The target is a cupin domain-containing protein from Vibrio, and the binder is a 94-residue minibinder.

Target sequence: MNHKFHQEKAPTQPIGETELNIGSIELADVAFLKNIDVNRLKLALNEVRIAPNGVVPLHSHNERPAIMFVVQGEITEYNSNVNEPKKHKAPSVAVEFNDVEHWWKNEGDEEVVIYSAMLV

Starting binder sequence: SEEERRKRLQKELKKLLEEFMKAMEEEEEEESEEEEEEIMKKAMEVGGQMTKEDIEAVMEEMLKKYKDPEERKKVIFILGLFYLLMVLARQQQQ

Modelled complex:
């Protein structure tokens, strides 16, 4: 099916997706940041696993920027500002820090593994 | 030329982030805290002169260089920290 003429309703619930926090650090504990006001922010690193046909639901990053590191598989991004889905094949990086809404689908045959770093 | 400038900035950012990773591994001394801050400050200045796409390219190149899963997680943490600090610096505009 050609996605240019059919835009599916963006899903609002996850399907076949798990997200596990695998580490965090309070920025106030990082010695070289003593001269920067970090307002008790944390850097969180999450491992996201998405089964074949799994879905990361519609979301945006306008309040909390994130960066995603695709380390296994290929994930498809559906973005409100573009007419074509974008594929991210491992290894790849996507920086996210605007009000663009998007959602993601694993349209391949293997599990997708993503590490997501965010301010929390 | 602009292309030569872009390549220079990408090479410099990669070098600075690799230097930061080494400095963090030697963090047992208070002197390394000052070294880490200086290196990261320089990395943020270089990144501020680069496009989003060029920063992503540097990070992808670094991600590809480290194939051991545990080393990759450490690299990912550093790259995430760098990105976060760049965002905070832009918000403060100081």
């Amino acid at each position: 099916m050609n996605h240019k003429f059919h835009q599916e309703k963006a899903p609002t619930q996850p399907i076949g997706e798990t997200e596990l926090n695998i580490g965090s650090i309070e920025l106030a504990d990082v010695a070289f940041l003593k001269n920067i006001d970090v307002n008790r922010l944390k850097l969180a690193l999450n491992e996201v696993r998405i089964a074949p046909n799994g879905v990361v639901p519609l979301h945006s990053h306008n309040e909390r920027p994130a960066i995603m590191f695709v380390v296994q598989g290929e994930i498809t991004e559906y973005n409100s500002n573009v007419n074509e889905p974008k594929k991210h094949k491992a290894p790849s990086v996507a920086v996210e820090f605007n009000d663009v809404e998007h959602w993601w689908k694993n349209e391949g045959d293997e599990e997708v593994v993503i590490y997501s770093a965010m301010l929390v | 030329s602009e292309e030569e400038r872009r390549k220079r900035l990408q090479k410099e950012l990669k070098k600075l982030l690799e230097e930061f990773m080494k400095a963090m591994e030697e963090e047992e001394e208070e002197e390394s805290e000052e070294e880490e801050e200086e290196i990261m400050k320089k990395a943020m200045e270089v990144g501020g002169q680069m496009t989003k796409e060029d920063i992503e390219a540097v990070m992808e190149e670094m991600l590809k260089k480290y194939k051991d899963p545990e080393e990759r997680k450490k690299v990912i943490f550093i790259l995430g920290l760098f990105y976060l600090l760049m965002v905070l610096a832009r918000q403060q505009q100081q």

The site on the target combines a sheet and its edges. Strand residues such as Ile25, Leu43, Ile67, Phe69, Val93, Val95, Tyr115 and Leu119 form a largely greasy floor. To one side lie a short helix with Phe32 and Leu33 and a loop running from Asn35 to Arg40, and Pro91 and Phe97 sit in other loops. The binder is helical. In the starting design its second helix meets Phe32, its third lies along Val93 and Val95, and its fourth crosses the sheet.

Each round makes one or more swaps in the working design, and they are carried forward only if the result is predicted to bind better. Every pose and every outcome here comes from a structure prediction model's view of the interface; nothing has been tested at the bench.

The first round makes a single swap on helix 2, Glu36Tyr. Seemingly, the Glu36Tyr variant's predicted affinity for the target is far lower than the working design's, so the starting design stays. Glu36 has no lasting contact with the target, and with tyrosine there the model no longer places the binder confidently. The old contacts don't explain so large a drop; one inference is that this position, near the target's Phe32, prefers a charged side chain to a bulky aromatic one.

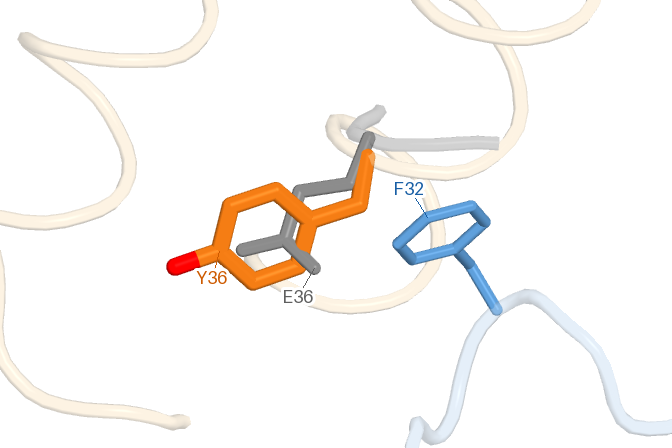
Glu36Tyr laid onto the earlier design's pose, near the target's Phe32; the old side chain is gray, the new one orange and the target blue. Dashes in these pictures mark polar contacts in a single prediction; the description keeps to bonds found in a majority of the models.

The next round combines Met59Val on helix 3 with Lys73Phe and Arg90Leu on helix 4. Should these swaps be adopted, the target is predicted to be held more weakly, and the working design is unchanged. Met59 rests on the target's Ile67 and Val93, and Lys73 lies against Tyr115, while Arg90 has no steady partner. The new pose is too uncertain to read contacts from. Valine's shorter side chain may fill less of the space over Ile67, but the three swaps can't be separated.

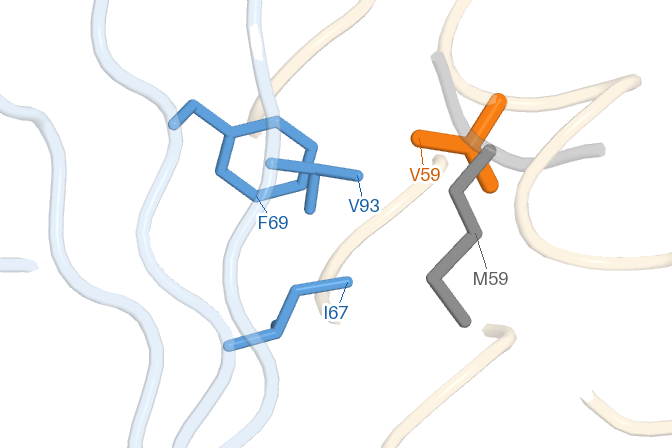
Met59Val beside the target's Ile67, Phe69 and Val93.

Now come Glu36Phe, Lys64Thr and Leu85Tyr. Binding of the binder after these swaps is predicted to be far worse than that of the working design, which stays. Before the change, Lys64 lies along the target's Pro91, and Leu85 nestles against Phe32 and Leu33; afterwards no dependable interface is predicted. Tyrosine brings a polar hydroxyl and more bulk to a greasy spot, a plausible burden, though any of the three could be responsible.

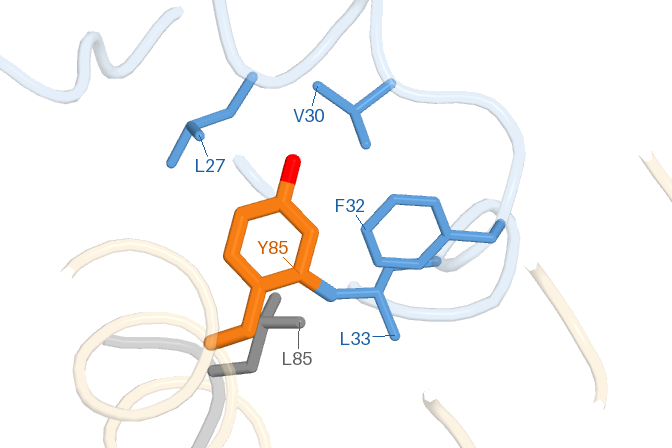
Leu85Tyr beside the target's Leu27, Val30, Phe32 and Leu33.

This round tries Phe20Leu, Glu60Arg and Leu84Ile. Seemingly, the variant's predicted affinity for the target is about the same as the working design's, so nothing is carried forward. Residue 20 has no steady contact either way. Glu60 touches the target's Ser92 and Val93 and hydrogen-bonds to Val93's backbone; Arg60 turns to Pro91 and its backbone instead. Ile84 keeps Leu84's contacts with Leu43 and Leu119, as might be expected of two greasy side chains of equal size.

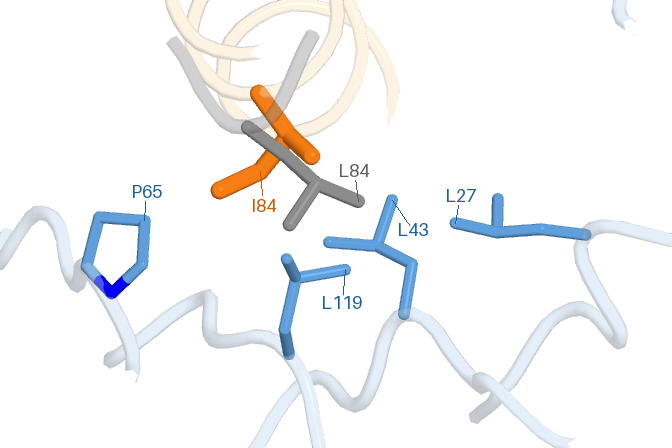
Leu84Ile beside the target's Leu27, Leu43, Pro65 and Leu119.

Three more swaps follow: Phe20Met, Lys73Arg and Phe77Glu. Should they be adopted, the target is predicted to be held much more weakly, and the working design remains as it was. Phe77 sits on the target's Ile25 and Leu43, and Lys73 on Tyr115; neither replacement yields a trustworthy pose. The likeliest culprit, by inference, is Phe77Glu, which puts a negative charge where a greasy ring met greasy strands.

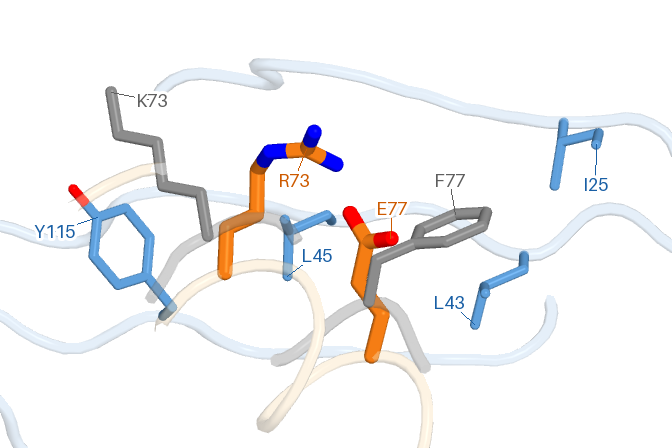
Phe77Glu and Lys73Arg laid onto the earlier design's pose, with the target's Ile25, Leu43, Leu45 and Tyr115.

Here the swaps are Glu36Lys, Leu81Ile and Leu85Val. Binding of the binder after them is predicted to be worse than that of the working design, so none is kept. Leu81 covers the target's Leu43, and Leu85 covers Phe32 and Leu33, but the altered interface can't be placed with confidence. Valine is smaller than leucine and may leave Phe32 and Leu33 less well covered. The round can't say how Lys36 fares by itself.

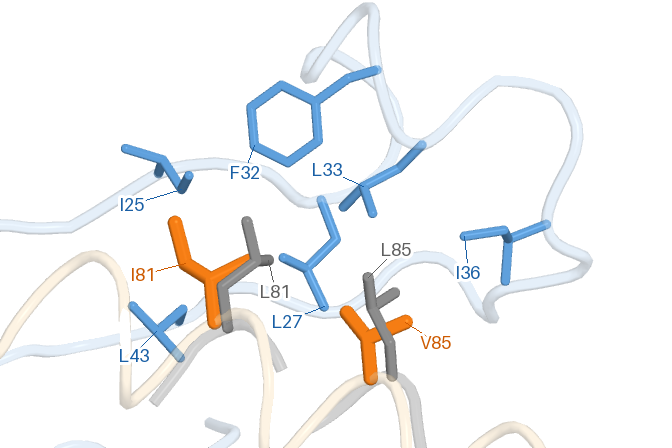
Leu85Val and Leu81Ile beside the target's Ile25, Leu27, Phe32, Leu33, Ile36 and Leu43.

The following set is Lys64Arg, Phe77Tyr and Leu88Ile. Seemingly, the variant's predicted affinity is about equal to the working design's, and the swaps are not adopted. Arg64 stays on the target's Pro91. Tyr77 holds Ile25 but trades Leu43 for Leu45, and Ile88 keeps Leu119 while exchanging Leu41 for Ile36. Each swap preserves the broad character of its side chain, which may be why little changes.

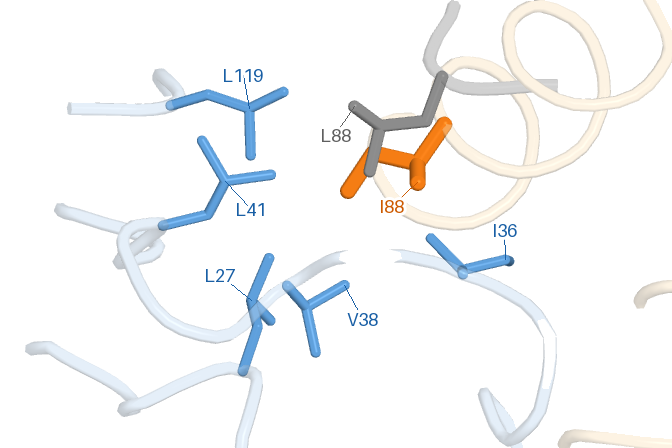
Leu88Ile beside the target's Leu27, Ile36, Val38, Leu41 and Leu119.

Next is a lone swap on helix 3, Glu60Ala. Should Glu60Ala be adopted, the target is predicted to be held more tightly, and it becomes the working design. That is surprising on contacts alone: Glu60's hydrogen bond to the backbone of the target's Val93 disappears, and Ala60 only grazes Pro91, Ser92 and Val93. Perhaps a small, uncharged side chain simply sits more easily here than a charged one whose single hydrogen bond repays too little.

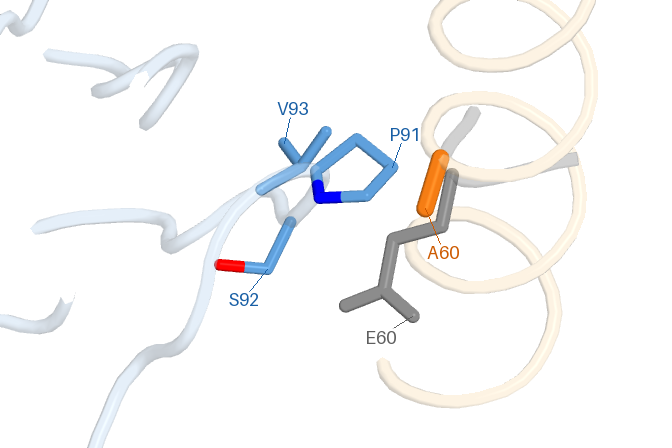
Glu60Ala beside the target's Pro91, Ser92 and Val93.

With Ala60 in place, the round tests Glu36Lys, Ile78Ala and Leu79Met. Binding of the binder after these swaps is predicted to be better than that of the working design, and all three are carried forward. Lys36 now lies on the target's Phe32, which Glu36 hardly met, and nearby Glu33 gains a hydrogen bond to Phe32's backbone. Residue 78 has no steady contact before or after, and Met79 stays on Phe69 as Leu79 did. The new contacts around Phe32 may help, but the gain belongs to the set.

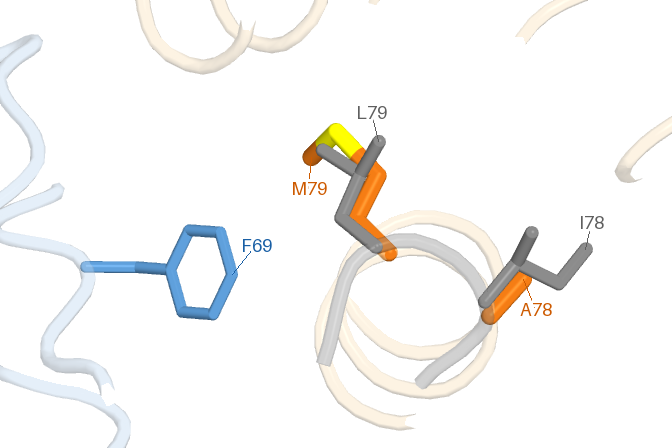
Leu79Met and Ile78Ala, with the target's Phe69.

Phe20Leu, Lys73Glu and Leu81Phe come next. Seemingly, the variant's predicted affinity for the target is lower than the working design's, which is retained. Leu20 loses Phe20's contact with the target's Phe32, and Glu33 lets go of Phe32 too. Phe81 reaches more residues than Leu81 did, adding Ile25, Val30 and Phe32 to Leu43. Glu73 still meets Tyr115 but comes close to the target's Glu47, so repulsion between like charges is a reasonable suspect.

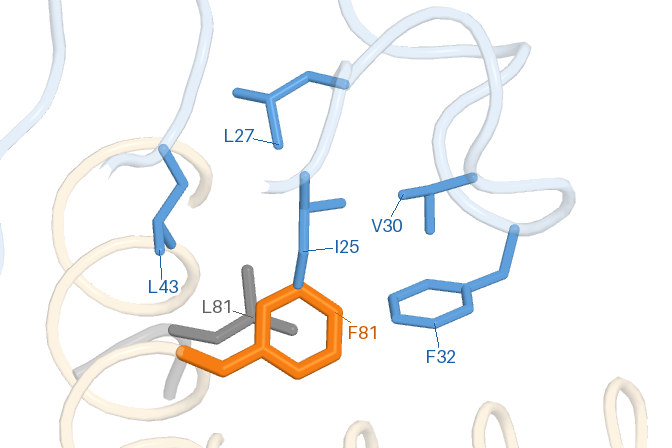
Leu81Phe beside the target's Ile25, Leu27, Val30, Phe32 and Leu43.

One swap stands alone in this round, Met79Thr on helix 4. Should Met79Thr be adopted, the target is predicted to be held much more weakly, and Met79 stays. Thr79 still touches the target's Phe69, yet Glu56 loses Val93 and Ala94, and Lys73 loses Tyr115. Threonine is shorter and more polar than methionine, so it probably covers the greasy ring of Phe69 less well.

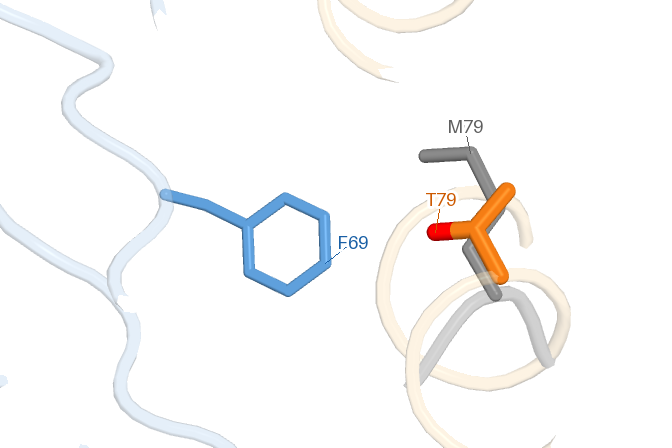
Met79Thr beside the target's Phe69.

Met59Pro, Ala60Phe and Tyr83Phe are introduced together. Binding of the binder after these swaps is predicted to be worse than that of the working design, and none is kept. Pro59 loses Met59's contact with the target's Val93, while Phe60 gains one there. Phe83 keeps Ile67 but swaps Val95 for Phe69. Proline is poorly tolerated within helices, so Met59Pro is a natural suspect, though the round doesn't isolate it.

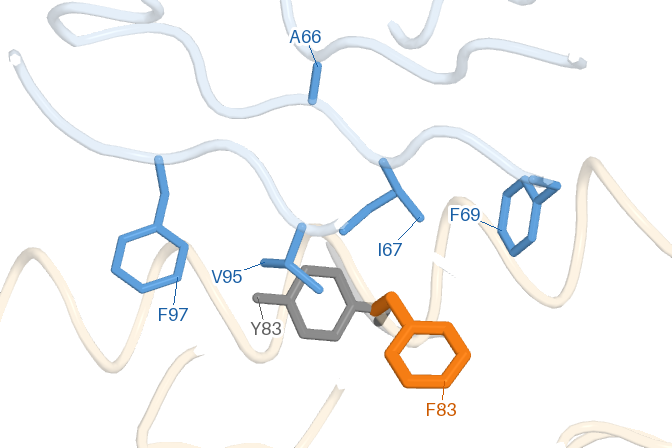
Tyr83Phe beside the target's Ala66, Ile67, Phe69, Val95 and Phe97.

Tyr83Phe returns, this time with Leu88Asn. Seemingly, the variant's predicted affinity for the target is higher than the working design's, and both swaps are carried forward. Phe83 makes less contact than Tyr83, just brushing the target's Ile67. Asn88 gives up Leu41 but gains Leu119 and hydrogen bonds to Arg40 and to the backbone of Val38. A polar side chain that can answer the polar groups of this loop is a plausible source of the gain, though Tyr83Phe may share in it.

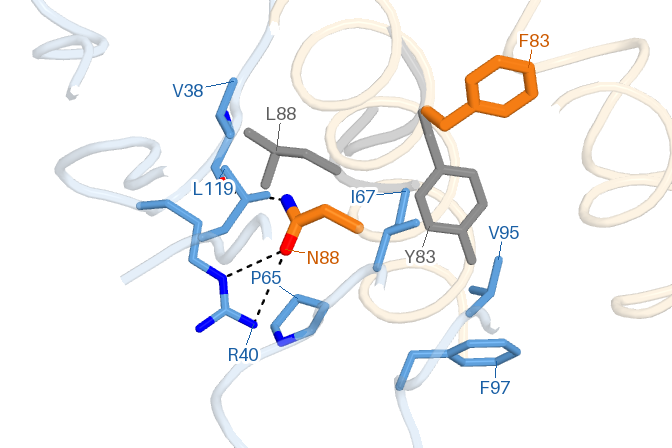
Leu88Asn and Tyr83Phe, with the target's Val38, Arg40, Pro65, Ile67, Val95, Phe97 and Leu119.

The next trio is Phe83Tyr, which undoes an earlier swap, with Leu84Phe and Val87Leu. Should they be adopted, the target is predicted to be held much more weakly, and the working design stands. Tyr83 regains the target's Ile67 and Val95, and Phe84 retains all of Leu84's contacts, from Leu43 to Leu119. Leu87, however, loses Val95 and Phe97, which Val87 had covered. That loss may contribute, but it hardly accounts for the whole drop.

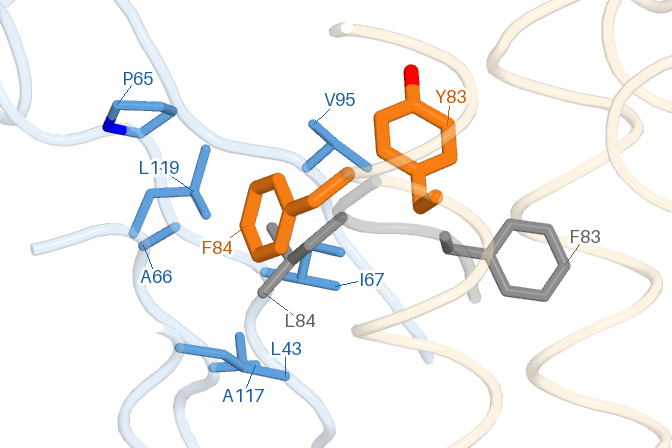
Leu84Phe and Phe83Tyr, with the target's Leu43, Pro65, Ala66, Ile67, Val95, Ala117 and Leu119.

Leu84Phe is tried again, now beside Leu85Ala. Binding of the binder after these swaps is predicted to be worse than that of the working design, so neither is adopted. Phe84 loses the target's Ala117 and Met118, and Ala85 only skims Phe32 and Leu33, where Leu85 sat firmly. Alanine is probably too small to cover that greasy patch, while the larger ring at 84 may also fit less well.

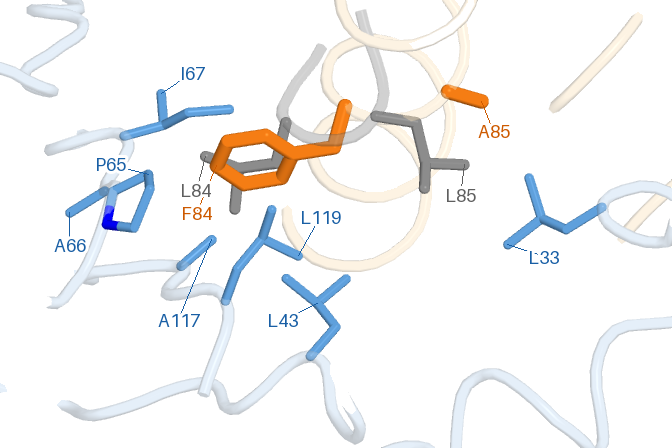
Leu84Phe and Leu85Ala, with the target's Leu33, Leu43, Pro65, Ala66, Ile67, Ala117 and Leu119.

This round joins Lys36Leu, Phe83Tyr and Gln91Met. Seemingly, the variant's predicted affinity for the target is lower than the working design's, which is kept. Leu36 still covers the target's Phe32, but Glu33 loses its hydrogen bond to that residue's backbone. Met91 moves to Pro65, giving up Gln91's contact with Phe97 and the hydrogen bond to its backbone. Methionine's side chain can't replace that hydrogen bond, a likely part of the cost.

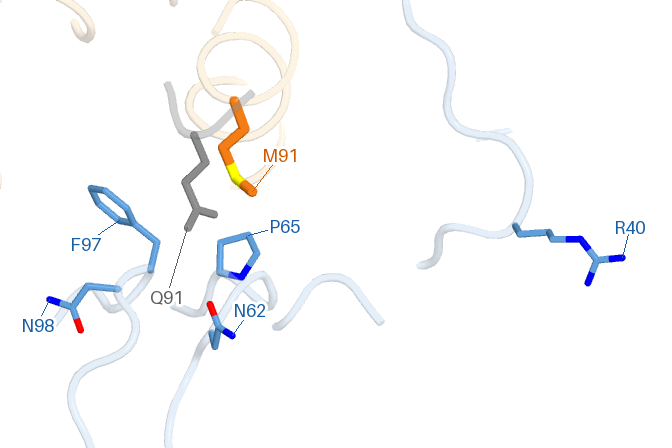
Gln91Met beside the target's Arg40, Asn62, Pro65, Phe97 and Asn98.

The last round pairs Lys41Glu with Lys73Leu. Should they be adopted, the target is predicted to be held about equally tightly, and the working design is left alone. Glu41 loses the target's Ile36, while Leu73 keeps Tyr115 and adds Ile22. Elsewhere, Lys52 gains a salt bridge with the target's Glu96, and Glu56 gains one with Lys86. These gains and losses may roughly cancel.

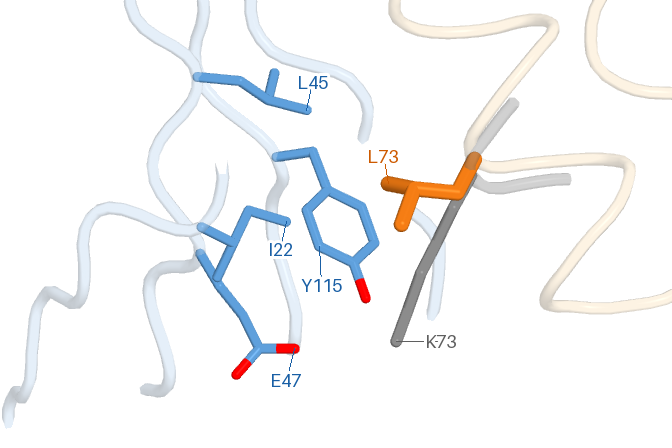
Lys73Leu beside the target's Ile22, Leu45, Glu47 and Tyr115.

The best design overall is therefore the one that pairs Phe83 with Asn88, on top of Lys36, Ala60, Ala78 and Met79. It is predicted to bind far better than the starting design.

Final binder sequence: SEEERRKRLQKELKKLLEEFMKAMEEEEEEESEEEKEEIMKKAMEVGGQMTKEDIEAVMAEMLKKYKDPEERKKVIFAMGLFFLLMVNARQQQQ

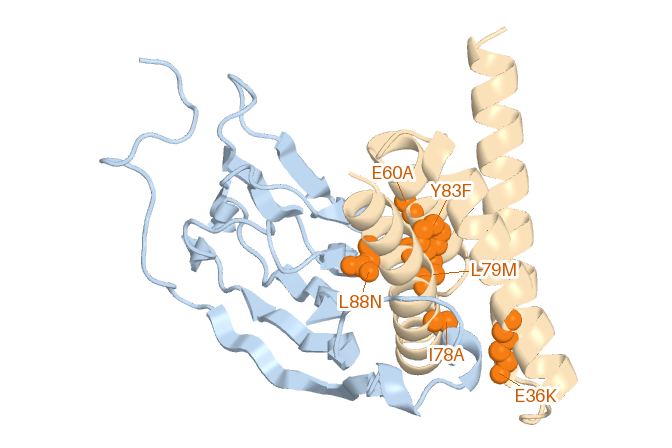
The whole final complex, target pale blue and binder pale orange, with the side chains that differ from the start as orange spheres.

What this target wants, as the predictions have it, is a greasy fourth helix across its sheet. Position 79 gives the clearest lesson: methionine serves over the target's Phe69, and threonine alone costs a great deal. Position 77 appears to want an aromatic ring over Ile25 and its neighbors, and a negative charge there is best avoided. Leucine is favored at 84 and 85, over Leu43 to Leu119 and over Phe32 and Leu33. Isoleucine seems tolerable at 84, whereas phenylalanine there, and tyrosine, valine or alanine at 85, appear only in losing sets.

Around that core, the predictions favor a small residue at 60, where alanine wins unaided, and methionine at 59, though its replacements were never tested alone. At 36, lysine belongs to a winning set and also to a losing one, while aromatic residues and leucine do poorly. Asparagine at 88 and glutamine at 91 suit the polar backbone at the edges of the site, and phenylalanine at 83 does best in asparagine's company. At 73, lysine or leucine looks acceptable, but a negative charge near the target's Glu47 looks unwise. Apart from the single swaps at 36, 60 and 79, these lessons rest on swaps made together and deserve matching caution.